# Side-chain replacements in a minibinder against a clostridial acyl carrier protein

The binder covers a patch of an acyl carrier protein from Clostridia formed by parts of two helices and their adjoining loops. Acidic side chains lie beside small and aliphatic ones on this surface. The binder is a helical protein of 78 residues.

Target sequence: MIFEEVRAQIAEVLAVNADEIKMNTRPIEDLNADSLDVVELSVAFERRYGLKLPEDELIDLDTVRDIVNYIERRLAAERAAVLKEMP

Starting binder sequence: PLEELAERALQAKKIANRAQRKINIVERMLDALGGEDSPFRRELEVLLVELQEDFREKQGEFAEAEQAALEEAEREAQ

Here is the predicted structure of the unmutated complex.
């Protein structure tokens, strides 16, 4: 589910076919994403997931799998933080 | 065939749209900085010029692909 959402967003931002994007795809090295593309992706993911996803953290991620794992960890962390604040 | 040419024109349009979105991002960054001169502002202004040149190139590629599809459509209509 998150992979398919991330793939669709990368395809839209980079103007490529979603079918070209796999878990091991590297957006910067394989799809020629630049820092402005990463800025656009960070905004898209923040809007989609309700997270603060700094582009300087996203730009350090290598593969789509890394991006998916990062988003999953961030969602889990946000959920855990909310639960701790619900006395 | 016309379908392949139409798909190439569509893809070229998407690429030009991406180039436009990069211009929009830098323009918003410049807007957020306000009018104060700084080395960072000057770097963004240089980048903006480069992005505008890239956009013109991509828009030209779209125009060529669009013309090719139009010419094929006219040929097939005979």
């Amino acid at each position: 589910m998150i992979f398919e959402e991330v793939r669709a967003q990368i395809a839209e931002v980079l103007a490529v076919n979603a079918d070209e994007i796999k878990m091991n795809t590297r957006p910067i090295e394989d799809l020629n994403a630049d820092s402005l593309d990463v800025v656009e992706l960070s905004v898209a993911f923040e809007r989609r997931y309700g997270l603060k996803l700094p582009e300087d953290e996203l730009i350090d991620l290598d593969t789509v799998r890394d991006i998916v794992n990062y988003i999953e960890r961030r969602l889990a962390a946000e959920r855990a933080a909310v639960l701790k604040e619900m006395p | 065939p016309l379908e392949e040419l139409a798909e190439r024109a569509l893809q070229a349009k998407k690429i030009a749209n991406r180039a436009q979105r990069k211009i929009n991002i830098v323009e918003r960054m410049l807007d957020a900085l306000g009018g104060e001169d700084s080395p960072f502002r000057r770097e963004l202004e240089v980048l903006l010029v480069e992005l505008q040149e890239d956009f013109r190139e991509k828009q030209g590629e779209f125009a060529e692909a669009e013309q090719a599809a139009l010419e094929e459509a006219e040929r097939e209509a005979q």

On one side of the patch, the target's helical E12, V13 and L14 lead into a loop holding A15, V16 and N17. On the other, its loop residue D34 precedes helical L36, D37, V39 and E40.

All structures and effects on binding here are a prediction model's estimates, and none is measured. Each round makes one or two replacements in the running best, which is initially the starting design.

## Round 1: R18->L

Replacing R18 in the binder's first helix with leucine gives a variant that the model finds far less likely to bind. The arginine rests against target L14 and forms a salt bridge with target D37. Leucine could offer a nonpolar surface to L14, but it has no charge to pair with the aspartate, which may explain the loss. The variant has no reliable placement on the target, and R18 stays.

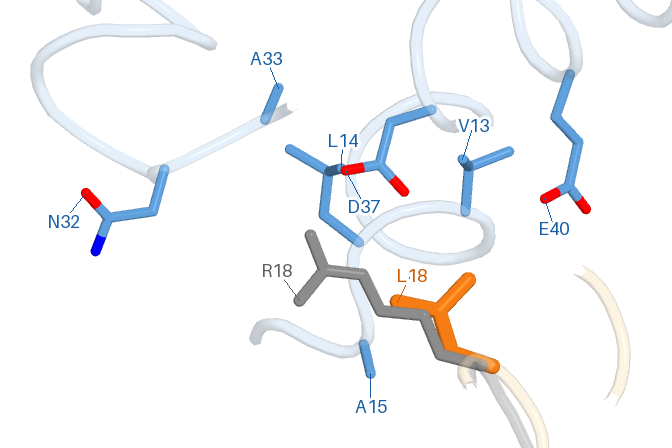
R18->L overlaid on the earlier design's pose near target L14 and D37, with the old side chain gray, the new one orange and target residues blue. Dashes in these pictures mark polar contacts in a single prediction; the text counts only contacts that most of the models share.

## Round 2: R21->Y and V26->A

With R21->Y and V26->A together in the first helix, the binder is far less likely to bind, by the model. R21 hydrogen-bonds to the backbone of target E12 and V13, and both lies against and forms a salt bridge with target E40. Binder V26 contacts target L36.

Tyrosine removes the charge and alanine shortens a nonpolar side chain, so either could be responsible. The model cannot place the variant with confidence, and both replacements are dropped.

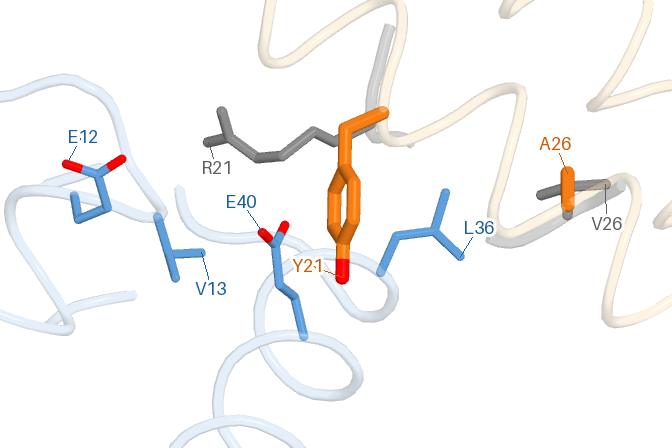
R21->Y and V26->A overlaid on the earlier pose, with target E12, V13, L36 and E40.

## Round 3: K22->Q and I25->Y

The model rates the combination of K22->Q and I25->Y, both in the first helix, as far less likely to bind. Binder K22 forms salt bridges with target D34 and D37, and both it and I25 lie against target L36. Glutamine cannot balance the aspartates' charge, while tyrosine may be too large for the space isoleucine fills. These explanations cannot be separated, and no dependable complex emerges. The running best is unchanged.

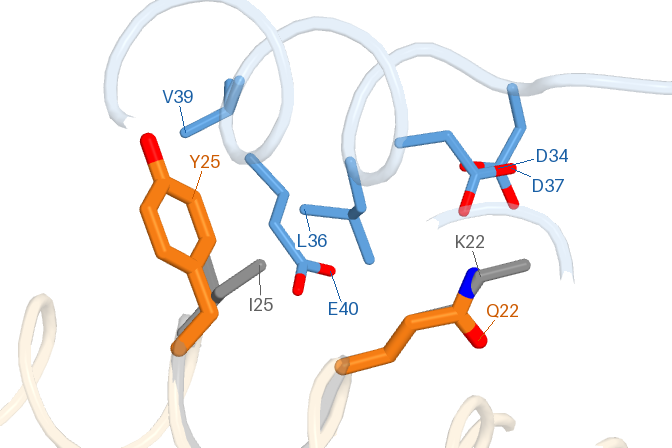
K22->Q and I25->Y overlaid on the earlier pose, with target D34, L36, D37 and E40.

## Round 4: Q11->A and R18->Q

Pairing Q11->A with R18->Q leaves the binder far less likely to bind in the prediction. Q11, early in the first helix, hydrogen-bonds to the backbone of target A15, which alanine's methyl group cannot do. Glutamine at position 18 is polar but lacks the charge that arginine presents to target D37. The binding arrangement becomes uncertain, and neither replacement is kept.

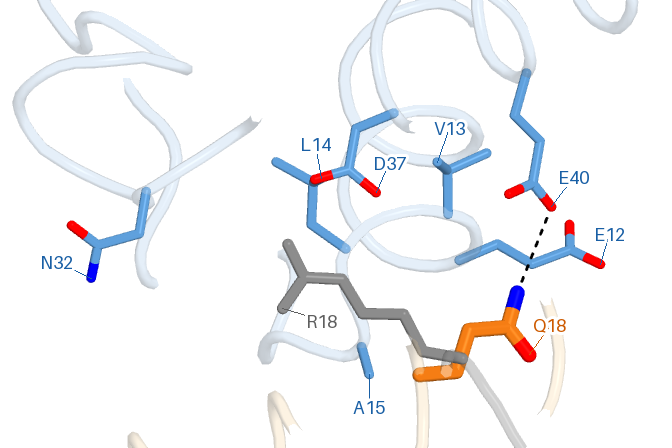
R18->Q, with target V13, L14, A15 and D37 among the residues drawn.

## Round 5: R18->Q

On its own, R18->Q also makes the binder far less likely to bind, according to the model. Again there is no trustworthy pose. This replacement is enough to account for the previous result, leaving the effect of Q11->A unknown. Neither a nonpolar nor a neutral polar side chain reproduces what arginine does beside target L14 and D37, so R18 remains.

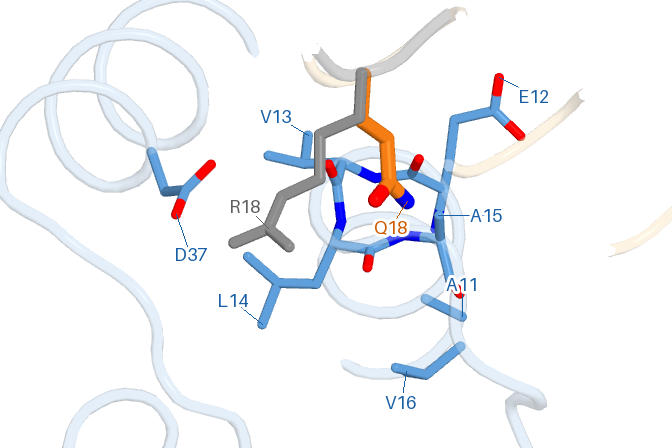
R18->Q overlaid on the earlier pose, with target V13, L14, A15 and D37.

## Round 6: L51->M

L51->M, in the binder's second helix, is less likely to bind by the model's estimate. The original leucine sits against target L36. Methionine is also nonpolar, but it is unbranched and more flexible, and may provide a less well-defined surface for that contact. The model gives no secure placement with which to check this, and leucine is retained.

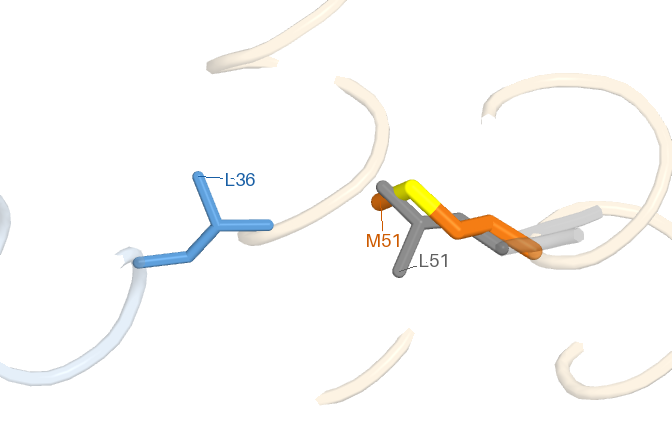
L51->M beside target L36.

## Round 7: R21->K

With lysine in place of R21, the model considers the binder far less likely to bind. The positive charge survives, yet the variant cannot be reliably positioned. Arginine's broad guanidinium group can donate hydrogen bonds in several directions, reaching the backbone of target E12 and V13 while pairing with E40. The shorter lysine, with a single amino group, probably cannot serve all these partners. R21 stays.

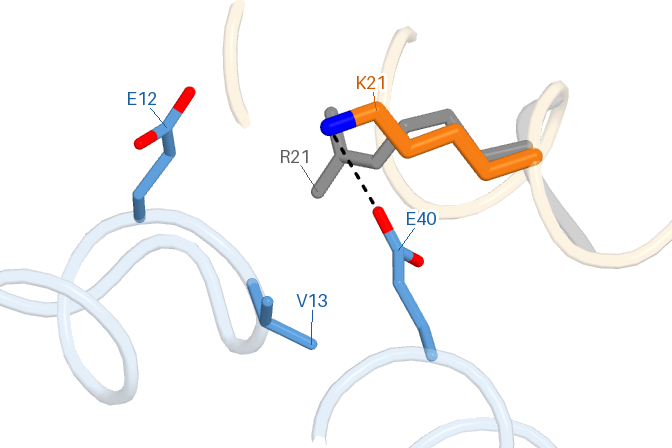
R21->K with target E12, V13 and E40.

## Round 8: R8->E and L10->Y

The variant carrying R8->E and L10->Y is predicted to be less likely to bind. Neither first-helix position has a consistent contact with the target before or after, and binder K14 gains a contact with target A15. The contacts therefore do not explain the decline. Reversing a positive charge could be unfavorable near an acidic target, but the effect cannot be assigned to either replacement. Both are discarded.

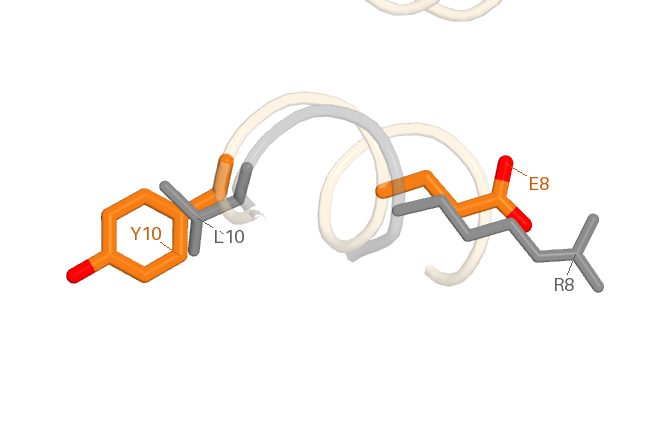
R8->E and L10->Y, with no target residue near enough to draw.

## Round 9: I15->M

Changing I15 in the first helix to methionine makes the binder less likely to bind, by the model. Isoleucine only grazes target A15, and methionine makes similarly light contact with L14 and A15. Farther away, binder L51 loses its contact with target L36. The new side chain may shift how the binder sits without adding useful packing of its own. I15 is kept.

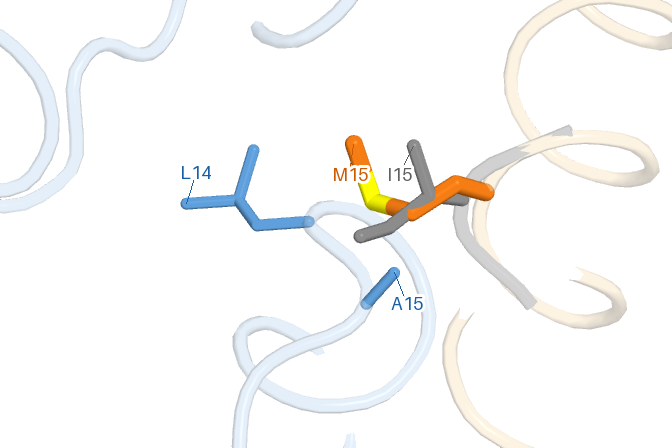
I15->M beside target L14 and A15.

## Round 10: R21->Y

Tested alone, R21->Y is far less likely to bind in the model's assessment. No convincing complex is found, so the result of round 2 needs no contribution from V26->A. Together with the lysine variant, this suggests that the site formed by target E12, V13 and E40 depends on arginine's combination of reach, charge and hydrogen bonding. The running best keeps R21.

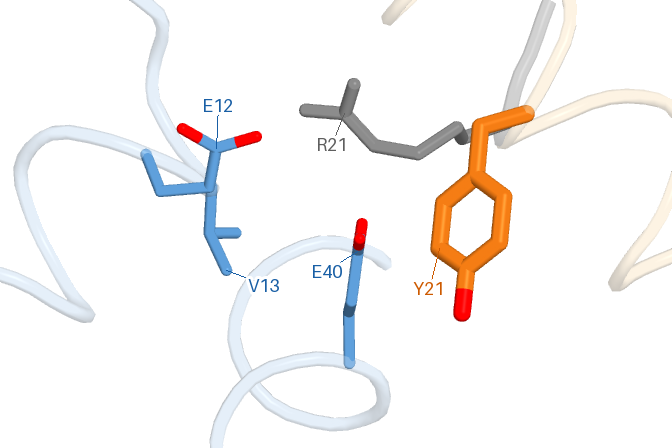
R21->Y overlaid on the earlier pose, with target E12, V13 and E40.

## Round 11: L10->Y and R18->K

Together, L10->Y and R18->K yield a binder that the model judges far less likely to bind. Its position on the target is unresolved. Binder L10 has no regular target contact, making position 18 the more plausible cause, though the pair does not isolate it. Lysine keeps the charge but may not span target L14 and D37 as arginine does. Neither replacement is carried forward.

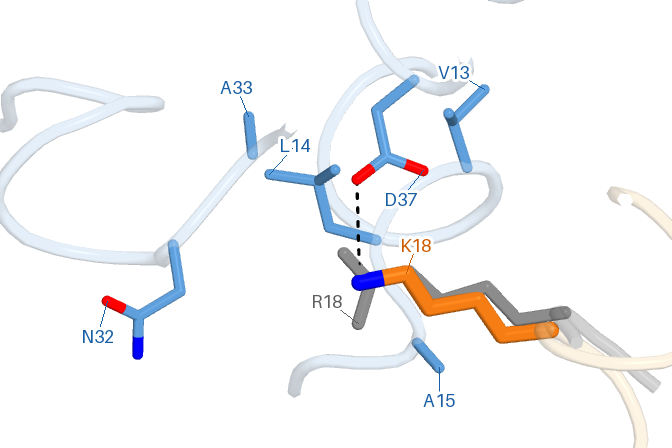
R18->K with target V13, L14, A15 and D37.

## Round 12: Q11->W

With Q11->W, the binder is more likely to bind, by the model. Glutamine's hydrogen bond to the backbone of target A15 gives way to tryptophan lying across A15, V16 and N17. The broad indole ring covers more of this loop, and the surface it buries probably outweighs a hydrogen bond that must compete with water. The W11 variant becomes the running best.

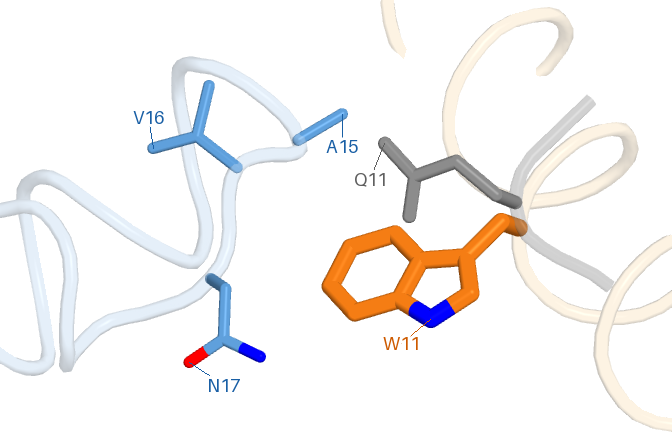
Q11->W with target A15, V16 and N17.

## Round 13: E61->D

After E61->D in the second helix, the binder is predicted to be about as likely to bind as the running best. Neither side chain engages the target consistently. Shortening an acidic residue away from the interface preserves its charge and appears to matter little. E61 is retained.

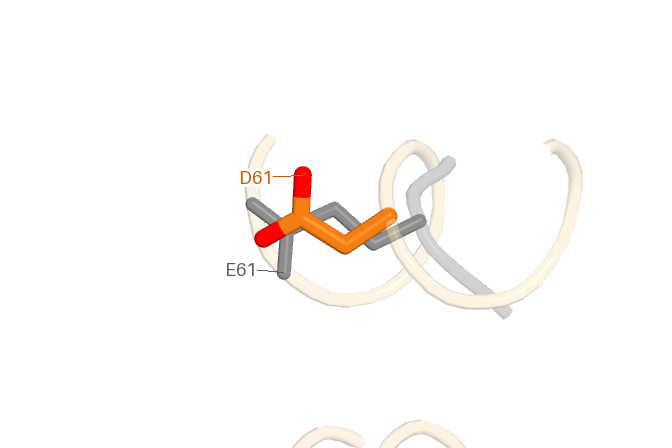
E61->D, with no target residue within drawing distance.

## Round 14: P1->S

P1->S leaves the modelled likelihood of binding essentially unchanged. This residue begins the binder chain, outside the helices, and neither proline nor serine makes lasting contact with the target. The extra backbone freedom of serine seems unimportant here, and the replacement is not adopted.

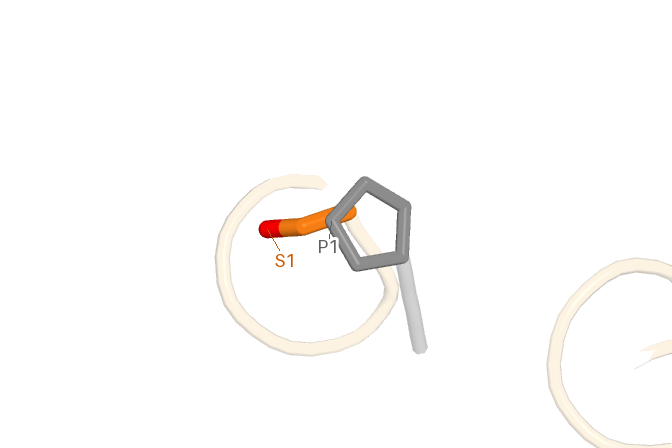
P1->S, with no target residue close enough to show.

## Round 15: I15->H

Histidine in place of I15 makes the binder far less likely to bind, the model predicts. Isoleucine's slight touch on target A15 hardly accounts for so large an effect, and the variant has no dependable pose to inspect. Since methionine also fares worse, the compact, branched, nonpolar shape of isoleucine may suit the space beside the target loop. I15 stays.

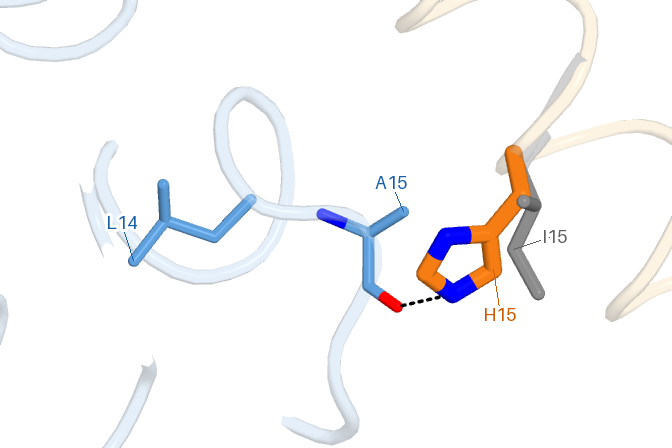
I15->H beside target L14 and A15.

## Round 16: K14->Q

The model finds the first-helix replacement K14->Q less likely to bind. Both lysine and glutamine just brush target A15, so direct contacts offer no explanation. Losing a positive charge may reduce the longer-range attraction to this acidic surface. The running best keeps K14.

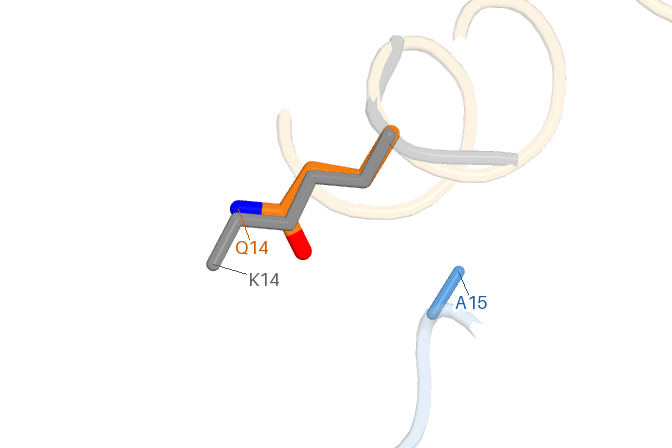
K14->Q beside target A15.

## Round 17: V46->A and E64->R

With V46->A and E64->R in the second helix, the binder remains about as likely to bind, by the model. Neither position contacts the target steadily in either design. The pair makes the binder more positive without an evident gain, suggesting that the location of a charge matters more than the total. Neither replacement is kept.

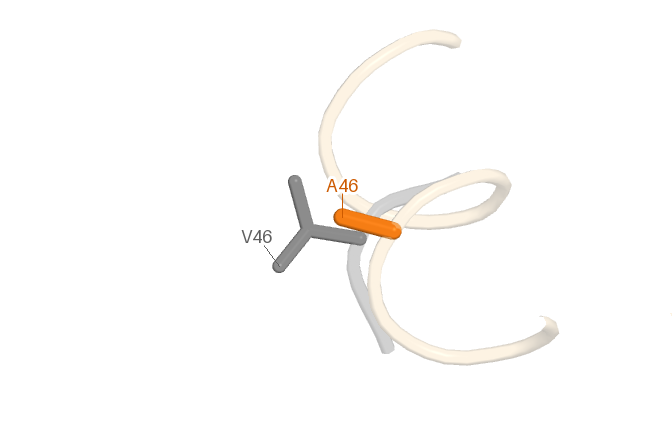
V46->A, with no target residue near enough to appear.

## Round 18: L10->Y and K22->R

Combining L10->Y with K22->R produces a binder that the model rates as more likely to bind. R22 keeps lysine's salt bridges with target D34 and D37 and its contact with L36, while Y10, like the leucine before it, has no stable target contact. Elsewhere, binder K14 gains a salt bridge with target E12, and R18 gains a hydrogen bond to the backbone of target V13. Binder I25 shifts from target L36 to E40.

Arginine may span the aspartates with better geometry and settle the helix against the target, but neither replacement is tested alone. Both join W11 in the new running best.

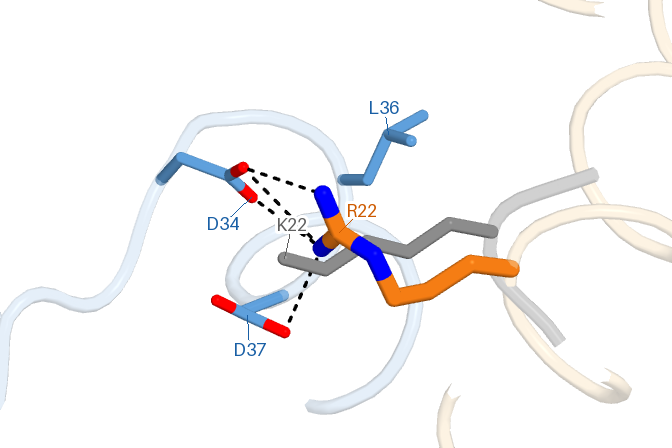
K22->R with target D34, L36 and D37.

## Round 19: R22->M

R22->M leaves the binder far less likely to bind, according to the model. Methionine offers a long side chain that could still lie along target L36, but it cannot form salt bridges with D34 and D37. The model no longer places the binder with confidence. This fits the glutamine-containing variant of round 3 and suggests that position 22 needs a positive charge. R22 stays.

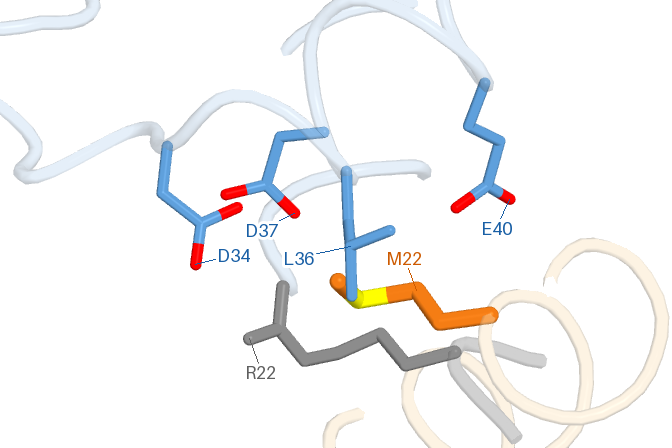
R22->M overlaid on the earlier pose, with target D34, L36, D37 and E40.

## The final design

The best design overall comes from round 18 and carries L10->Y, Q11->W and K22->R. By the model, it is far more likely to bind than the starting design, and its interface is predicted with confidence.

Final binder sequence: PLEELAERAYWAKKIANRAQRRINIVERMLDALGGEDSPFRRELEVLLVELQEDFREKQGEFAEAEQAALEEAEREAQ

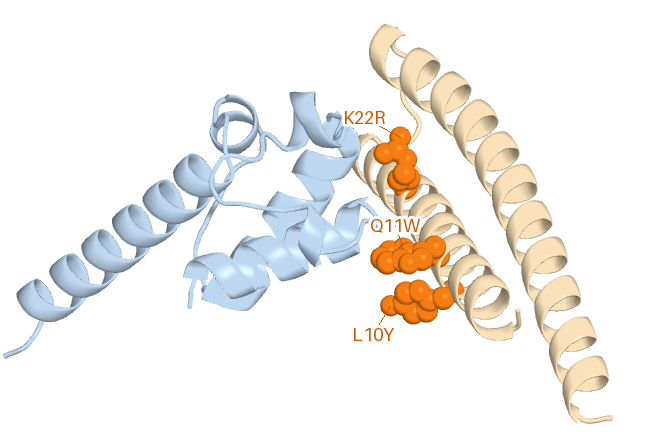
The whole final complex, with the target pale blue, the binder pale orange and the side chains that differ from the start as orange spheres.

## What this target wants from a binder

The predictions favor a helix that presents positive side chains directly to the target's acidic residues and exposed backbone. Binder R18 pairs with target D37, hydrogen-bonds to the V13 backbone and rests on L14 and A15. R21 links the backbone of target E12 and V13 to E40. Arginine is preferred to everything tried at these two positions, and at 21 even lysine is a poor substitute. Position 22 favors a positive residue facing target D34 and D37, with arginine in the best design, while binder K14 pairs with target E12.

Around these charges, the predictions favor close packing. A large aromatic residue at binder position 11 covers the target's A15 to N17 loop. Binder V26, L47 and L51 gather around target L36, with M29 against target V39 and I25 against E40, although only L51 among these is tested alone.

The replacements to avoid, by the model, are those that neutralize binder positions 14, 18, 21 or 22, or exchange the branched I15 and L51 for the other shapes tried. The replacements tried at positions 1, 46, 61 and 64, away from the interface, make little predicted difference.